# Shaping an antibody against a halocyanin domain protein

A glutamate on one strand of the target, an archaeal halocyanin domain protein, lay among the loops of the starting antibody's heavy chain (HC). Beside it, the light chain (LC) covered a target loop and a threonine-rich strand.

Target sequence: MDEFPRRRLLSAAGGASVAALAGCLGGGDTDGPTPYDGYLRGANNFEAVADRTDASTVTVAVGANSGLSFAPAAVKISPETTVVWEWTGRGGQHNIVAGDGSFESEYYLKEGSSFSHTFESPGVYKYHCTPHQTQGMLGVIEVVEP

Starting antibody Fv: VH: QVQLQESGPGLVKPSETLSLTCTVSGFSVSKYKWHWVRQAPGKGLEWLGVILTSGRTYYNTPFTSRLTISVDTSKNQFSLKLSSVTAADTAVYYCAREDLVALEHWGQGTLVTVSS VL: EIVLTQSPDFQSVTPKEKVTITCRASQSVEGNLHWYQQKPDQSPKLLIKHASQLLSGIPSRFSGSGSGTDFTLTINSLEAEDAATYYCQQDARWRSTFGQGTKLEIK

The two are predicted to dock like this:
């Protein structure tokens, strides 16, 4: 597991000294190299913003991949969409904490645990797992008018 | 306790507008998403549409030109109007409340017959 | 539009049997699939939300599983009162849909 897999080749290659970082910066209308003020540069698994603006409900896995990620890491939704975070049981105990304090879950470990939140207002909602924040367990919900 | 009660005429003539009201008890109609679902005699459930807390609506594709869902907060009600009805619109009509996900609370249903 | 196809349409069942009903979505709904029971002349009743979350008050013989496009409702040791029509529903899109229904009757 070398630096090469740190970022998907589908994303633009990048990375200071390495470069071989996931190459493609995509998924949104703007191809800026650092959406959300660069918040997701630290995320384990960010490749692109998942567009779910036609969804009334979206599921995000908690403890995805090797266990220390939210999948998808970034989701674009419309107002009043409910996001259901569902624990996989991997990666140890996780919670979900919004940086602006607008939502926070309990800690769960067990596969099948869930936490739901309905997003009423447009905006960018950065969140993290508290025990794994510095290990790249980060997420964003972006709410846009349809 | 949340209670939903459908009301309206049980008989509607072809080409006219079917109009139903759902009266909500126990909670403010403005705080939830509200659905209409129908079931023709002997047939399955057919989702018709939803109105969001913002007033935004989504309708099942075949009904987009004929269906209107609206909210009256002063009466704590929401309603359905279906224009230009035919015998194919004969069904039991249900109102339902969305609880985070899925439809946990349903009205009793009311039969509307479209006939001359 | 996401089409939900249930199987079987109809099944004649014996009490205490294990019964399995499937729901297949025409495209992925992730975990956003729900199961309802409807007895004659009654409103639908939510049994399971989000694929596998059993509602309070529903007997533990009911369970749900699946994700993506393939989902299963299982009744472990059927009882006579479980004779009903069962529907799946997706809300992965604002325009929700129901499956066509599966009717269970007691032999």
């Amino acid at each position: 597991m070398d630096e090469f897999p740190r970022r998907r080749l589908l994303s633009a290659a990048g990375g200071a000294s390495v470069a071989a970082l996931a190459g493609c910066l995509g998924g949104g209308d703007t191809d800026g190299p650092t959406p959300y003020d660069g918040y997701l540069r630290g995320a384990n698994n960010f490749e692109a913003v998942a567009d779910r603006t036609d969804a009334s409900t979206v599921t995000v896995a908690v403890g995805a991949n090797s266990g220390l990620s939210f999948a998808p890491a970034a989701v674009k939704i419309s107002p009043e969409t409910t996001v259901v975070w569902e624990w996989t049981g991997r990666g140890g105990q996780h919670n979900i904490v919004a940086g602006d304090g607008s939502f926070e879950s309990e800690y769960y470990l067990k596969e099948g645990s869930s936490f739901s939140h309905t997003f009423e207002s447009p905006g960018v909602y950065k969140y993290h797992c508290t025990p794994h924040q510095t290990q790249g367990m980060l997420g964003v919900i972006e709410v846009v008018e349809p | 306790q949340v209670q939903l009660q459908e009301s309206g005429p049980g008989l509607v003539k072809p080409s006219e507008t079917l109009s139903l009201t759902c009266t909500v008890s126990g909670f403010s109609v403005s705080k939830y998403k509200w659905h209409w679902v129908r079931q023709a005699p002997g047939k399955g459930l057919e989702w018709l549409g939803v109105i969001l807390t913002s007033g935004r609506t989504y309708y099942n594709t075949p009904f987009t030109s004929r269906l209107t869902i609206s909210v009256d907060t002063s009466k704590n009600q929401f309603s359905l109007k279906l224009s230009s009805v035919t015998a194919a619109d004969t069904a039991v009509y249900y109102c339902a409340r969305e609880d985070l996900v899925a439809l946990e609370h349903w009205g009793q249903g009311t039969l509307v017959t479209v006939s001359s | 539009e996401i089409v939900l196809t249930q199987s079987p349409d109809f099944q004649s069942v014996t009490p205490k049997e294990k019964v399995t009903i499937t729901c297949r979505a025409s495209q992925s709904v992730e975990g956003n699939l729900h199961w309802y029971q409807q007895k004659p002349d009654q409103s639908p009743k939510l049994l399971i939300k989000h694929a596998s979350q059993l509602l309070s008050g529903i007997p533990s013989r009911f369970s749900g599983s699946g994700s993506g496009t393939d989902f299963t409702l299982t009744i472990n040791s059927l009882e006579a009162e479980d004779a009903a029509t069962y529907y799946c529903q997706q809300d992965a899109r604002w325009r929700s849909t129901f499956g066509q229904g599966t009717k269970l009757e007691i032999k």

All structures and outcomes were computer predictions, with nothing measured in a laboratory. Numbering is sequential along each chain, and antibody residues are marked HC or LC. Each candidate was compared with its parent, the best design up to that point.

## 1. LC Gly31 to Gln

After LC Gly31 to Gln, predicted binding deteriorated, and the mutation was dropped. The glycine, in CDR-L1, had only grazed target Thr59. Glutamine hydrogen-bonded to target Glu86, but LC Glu30 lost its bond to the target Thr59 backbone, and LC Gln53 its bond to target Ser114. The larger residue may have displaced its neighbours.

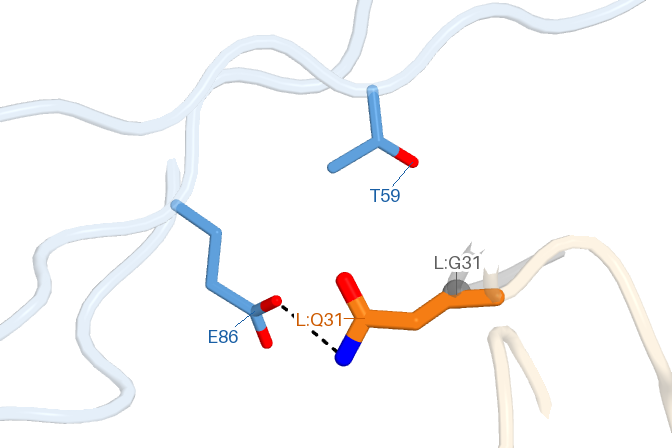
LC Gly31 to Gln, with the old residue in gray, the new in orange, and target Thr59 and Glu86 in blue. The close-ups each come from a single predicted structure, whose polar contacts are dashed; the discussion ignores those that don't recur across predictions.

## 2. LC Asn32 to Ala

The computed consequence of LC Asn32 to Ala was strengthened binding, making this the new parent. Asparagine had hydrogen-bonded to target Thr59 and the target Thr57 backbone. Alanine gave up those bonds but still rested against Thr57, while the LC Gly31 backbone now bonded to target Thr59. A smaller side chain probably let CDR-L1 settle against the strand.

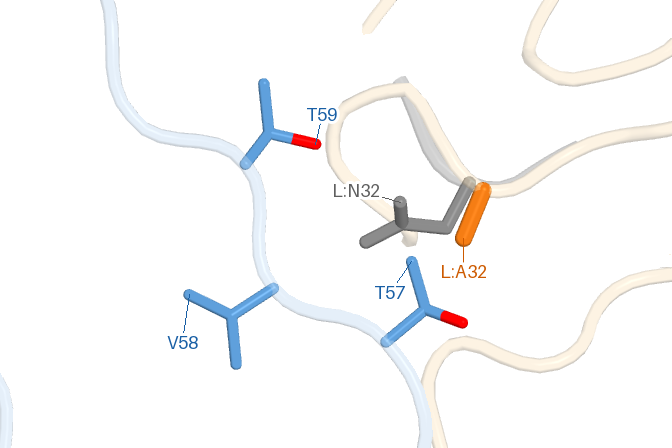
LC Asn32 to Ala, with target Thr57, Val58 and Thr59.

## 3. HC Thr53 to Lys

HC Thr53 to Lys was predicted to make a better binder than the parent, and was carried forward. This CDR-H2 position kept its backbone hydrogen bond to target Glu80 but lost threonine's side-chain bond. Lysine instead lay along Glu80 and formed a salt bridge with target Glu120. Its length and charge apparently suited this acidic patch, although LC Asp91 and LC Arg93 lost backbone bonds to target Ser56.

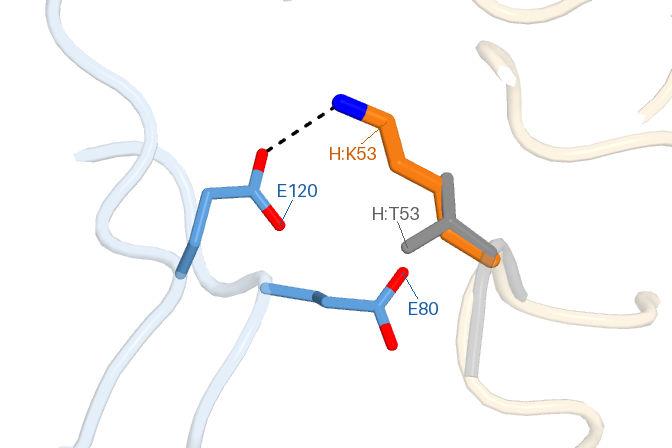
HC Thr53 to Lys, with target Glu80 and Glu120.

## 4. LC Gly31 to Pro

Swapped into the parent, LC Gly31 to Pro severely impaired modelled binding and was discarded. Proline has no backbone amide hydrogen, and glycine's bond to target Thr59 vanished. LC Glu30 also lost its salt bridge to target Arg52 and its bond to Thr59. New CDR-L3 backbone bonds to target Ser56 evidently did not compensate.

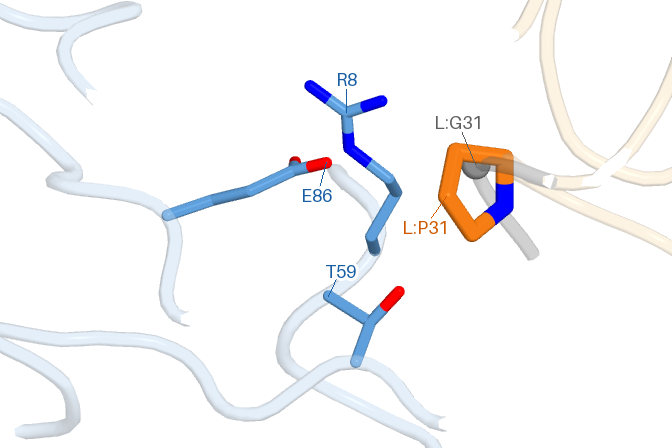
LC Gly31 to Pro, with target Arg8, Thr59 and Glu86.

## 5. HC Lys33 to His

Given HC Lys33 to His, expected binding was greatly diminished, so lysine stayed. From CDR-H1, it had lain against target Glu80 and hydrogen-bonded to its backbone. The shorter, mostly neutral histidine may have been unable to do the same, but its placement was too uncertain to interpret.

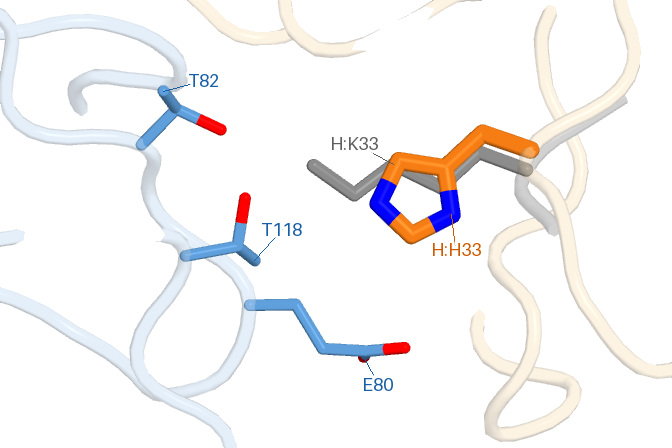
HC Lys33 to His, with target Glu80, Thr82 and Thr118.

## 6. LC Ala92 to Tyr

LC Ala92 to Tyr made predicted binding little different, and the parent stood. Alanine, in CDR-L3, had skimmed target residues Asp54 through Thr57. Tyrosine leaned on target Arg52 and Ala55, hydrogen-bonded to Arg52 and paired backbones with Ser56. LC Asp91 gained bonds too, while LC Trp94 lost its backbone bond to target Asp54. The extra contacts brought no clear advantage.

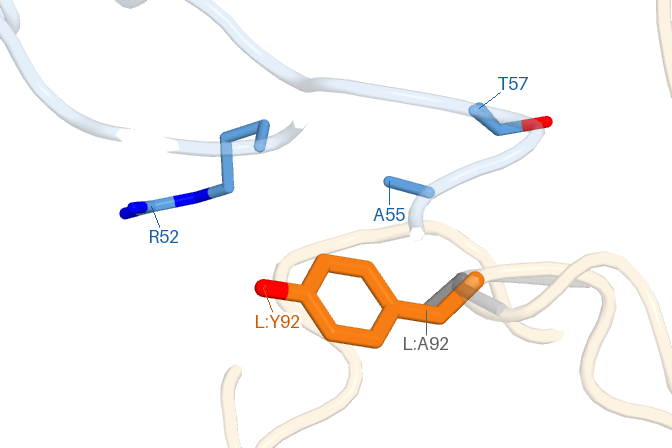
LC Ala92 to Tyr, with target Arg52, Ala55 and Thr57.

## 7. LC Asp91 to Gly and LC Ala92 to Tyr

After LC Asp91 to Gly together with LC Ala92 to Tyr, predicted binding improved, and both entered the parent. Tyrosine made the same contacts as in candidate 6. Glycine lost aspartate's side-chain bond to target Thr57 but still bonded to it through the backbone. Since tyrosine alone had been neutral, glycine made the difference in its company, perhaps by relaxing the loop or removing a poorly placed charge. Glycine was not tested alone.

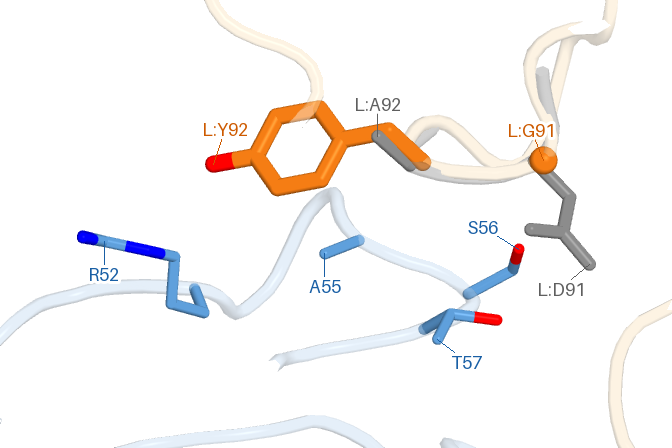
LC Asp91 to Gly and LC Ala92 to Tyr, with target Arg52, Ala55, Ser56 and Thr57.

## 8. LC His50 to Tyr and LC Trp94 to Tyr

Combining LC His50 to Tyr with LC Trp94 to Tyr resulted in weakened computed binding, and neither was kept. In CDR-L2, LC Tyr50 retained histidine's contacts with target Thr59 and Val84 and added Glu86. LC Tyr94 traded part of tryptophan's broad packing for hydrogen bonds to target Thr81 and the backbone of Pro79 and Glu80. Elsewhere, LC Ala32 lost touch with target Thr57, and LC Tyr92 lost its bond to target Arg52. Neither mutation could be blamed individually.

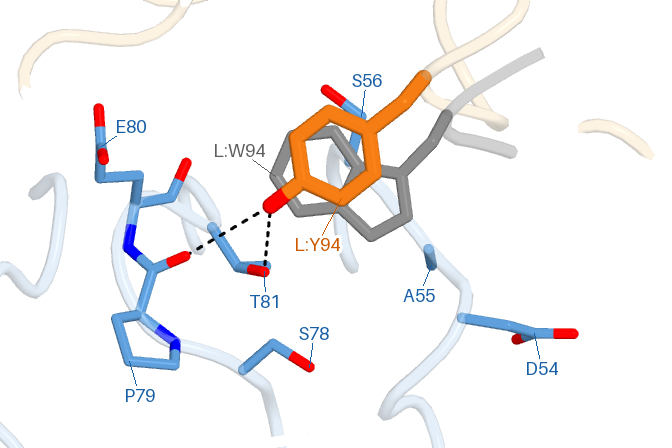
LC Trp94 to Tyr, with target Asp54 through Ser56 and Ser78 through Thr81.

## 9. LC Arg93 to Ala

LC Arg93 to Ala was predicted to leave the antibody about as good a binder as the parent, which was retained. Arginine had rested on target Asp54, whereas alanine merely brushed Asp54 and Ser56. The long side chain seemed to contribute little.

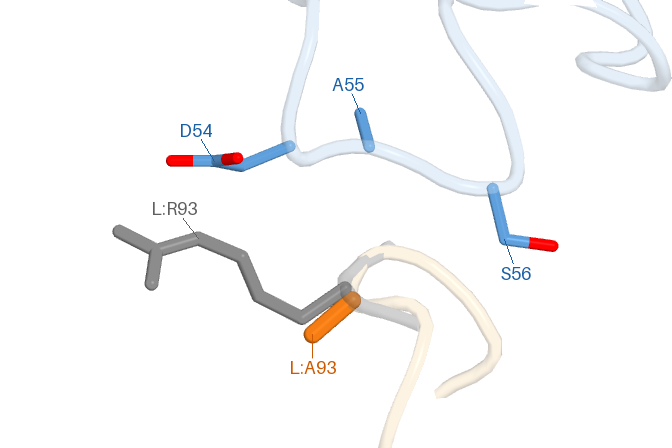
LC Arg93 to Ala, with target Asp54, Ala55 and Ser56.

## 10. LC Trp94 to Arg

Introduced into the parent, LC Trp94 to Arg did not appreciably alter modelled binding and was not adopted. Tryptophan had spanned target Asp54 through Ser56, Glu80 and Thr81. Arginine stayed against Ser56 and hydrogen-bonded to target Thr81 and the backbone of Pro79 and Glu80, plausibly offsetting the lost packing.

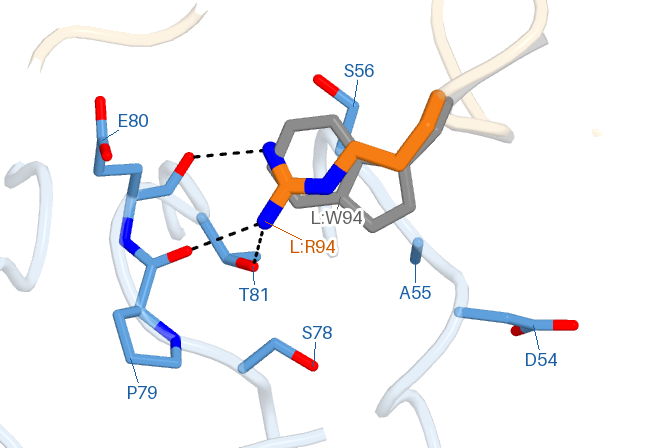
LC Trp94 to Arg, with target Asp54 through Ser56 and Ser78 through Thr81.

## 11. LC Tyr92 to Phe and LC Arg93 to Lys

Given LC Tyr92 to Phe and LC Arg93 to Lys, expected binding was essentially unaltered, and the parent stayed. Phenylalanine lost the hydrogen bond to target Arg52 but kept its ring against Arg52 and Ala55. Lysine added a salt bridge to the existing contact with target Asp54. Either both changes were minor or they cancelled out.

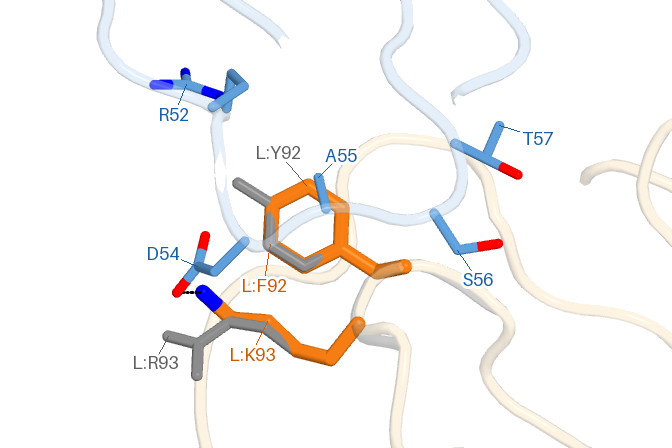
LC Tyr92 to Phe and LC Arg93 to Lys, with target Arg52 and Asp54 through Thr57.

## 12. LC Tyr92 to Thr

LC Tyr92 to Thr made predicted binding weaker and was rejected. Threonine preserved the backbone pairing with target Ser56 but lost the bond to Arg52 and the packing against Arg52 and Ala55. Alongside candidate 11, this suggested that the ring mattered more than its hydroxyl in this parent.

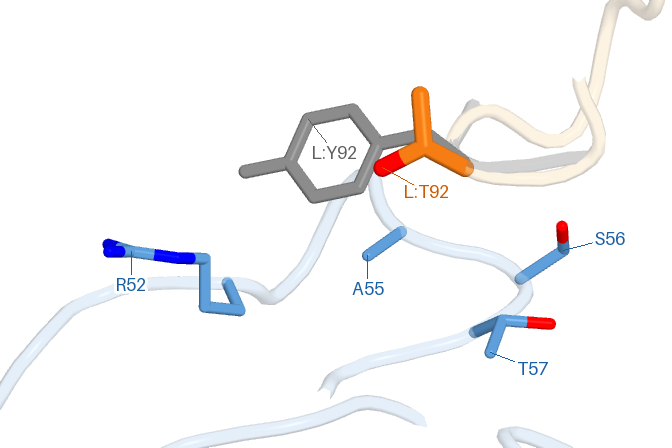
LC Tyr92 to Thr, with target Arg52, Ala55, Ser56 and Thr57.

## 13. HC Ser54 to Thr

After HC Ser54 to Thr, computed binding remained comparable, and serine was kept. Either residue hydrogen-bonded to target Glu80 through backbone and side chain, so the added methyl group appeared to be tolerated in CDR-H2.

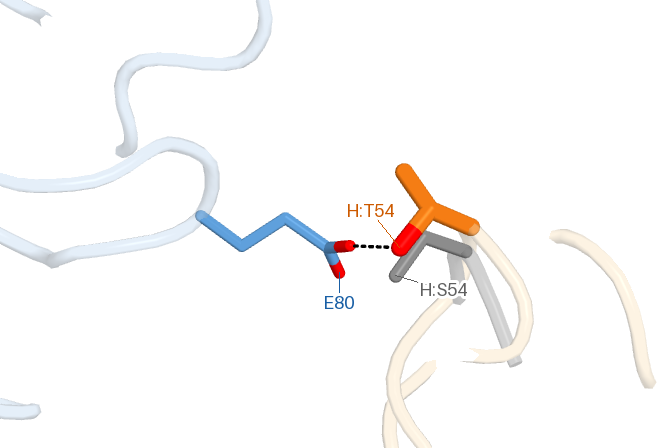
HC Ser54 to Thr, with target Glu80.

## 14. HC Arg56 to Ile

The predicted consequence of HC Arg56 to Ile was preserved binding, with no change of parent. Arginine had only glancing contact with target Pro79 and Pro146, and isoleucine made no lasting contact. This CDR-H2 position seemed peripheral.

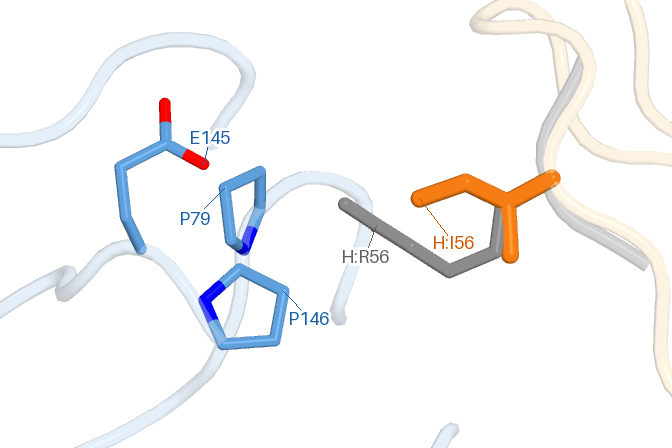
HC Arg56 to Ile, with target Pro79, Glu145 and Pro146.

## 15. HC Leu100 to Ile

HC Leu100 to Ile was predicted to leave the antibody level with the parent, so leucine remained. This CDR-H3 position bonded to target Thr82 through its backbone, which either isomer could supply. LC Tyr92 lost its hydrogen bond to target Arg52 at no evident cost.

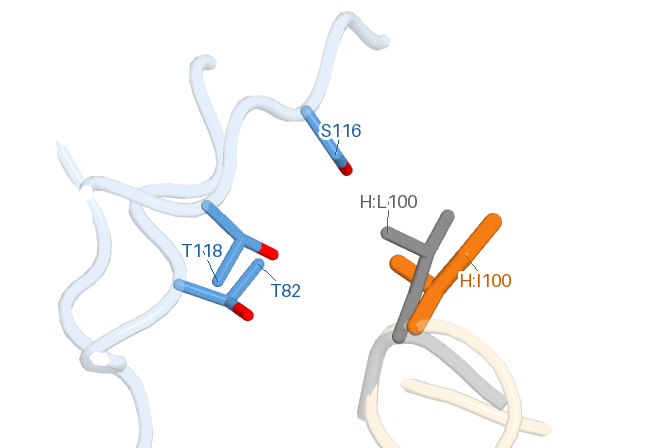
HC Leu100 to Ile, with target Thr82, Ser116 and Thr118.

## 16. LC Gly31 to His and LC Arg93 to Asn

Swapped in together, LC Gly31 to His and LC Arg93 to Asn impaired modelled binding and were dropped. Histidine touched target Glu86 but lost glycine's bond to Thr59. Asparagine exchanged contact with target Asp54 for a backbone bond to Ser56. Packing also disappeared between LC His50 and target Thr59, and between LC Tyr92 and target Ala55. Earlier candidates made histidine the likelier cause, though it was not isolated.

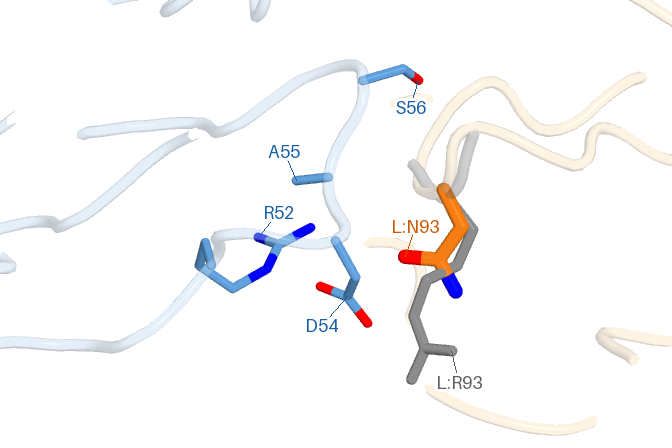
LC Arg93 to Asn, with target Arg52, Asp54, Ala55 and Ser56.

## The final design and what the target wanted

Candidate 7 was the best overall, carrying HC Thr53 to Lys, LC Asn32 to Ala, LC Asp91 to Gly and LC Ala92 to Tyr. Its predicted binding was far better than the starting antibody's, and its interface was modelled with confidence.

Final sequence: VH: QVQLQESGPGLVKPSETLSLTCTVSGFSVSKYKWHWVRQAPGKGLEWLGVILKSGRTYYNTPFTSRLTISVDTSKNQFSLKLSSVTAADTAVYYCAREDLVALEHWGQGTLVTVSS VL: EIVLTQSPDFQSVTPKEKVTITCRASQSVEGALHWYQQKPDQSPKLLIKHASQLLSGIPSRFSGSGSGTDFTLTINSLEAEDAATYYCQQGYRWRSTFGQGTKLEIK

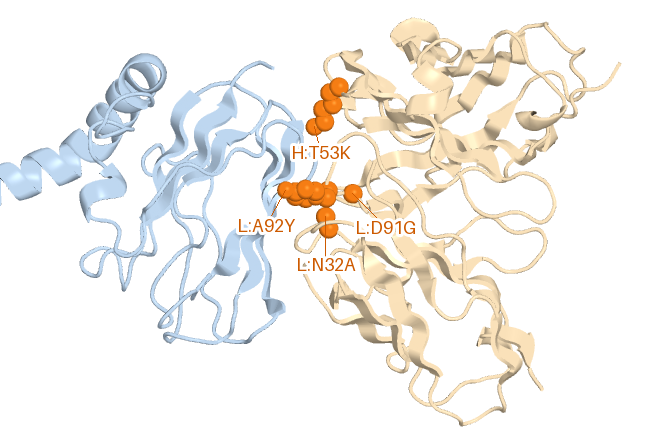
The final complex, with the target in pale blue, the antibody in pale orange and the mutated side chains as orange spheres.

Around target Glu80 and Glu120, the predictions favored long, positive side chains at HC Lys33 and HC Lys53, with either serine or threonine at HC 54. HC Leu52 also lay against target Glu80, while HC Leu100 and HC Val101 held target Thr82.

Along target Thr57 and Thr59, they favored small residues: LC Gly31, LC Ala32 and, beside an aromatic ring at LC 92, LC Gly91. That ring covered target Arg52 and Ala55, LC Glu30 paired with target Arg52, and LC His50 met target Thr59 and Val84. LC 94 accepted tryptophan or arginine, and LC 93 and HC 56 appeared undemanding.

The predictions argued against histidine at HC 33, larger residues and especially proline at LC 31, threonine at LC 92, and tyrosines placed together at LC 50 and LC 94.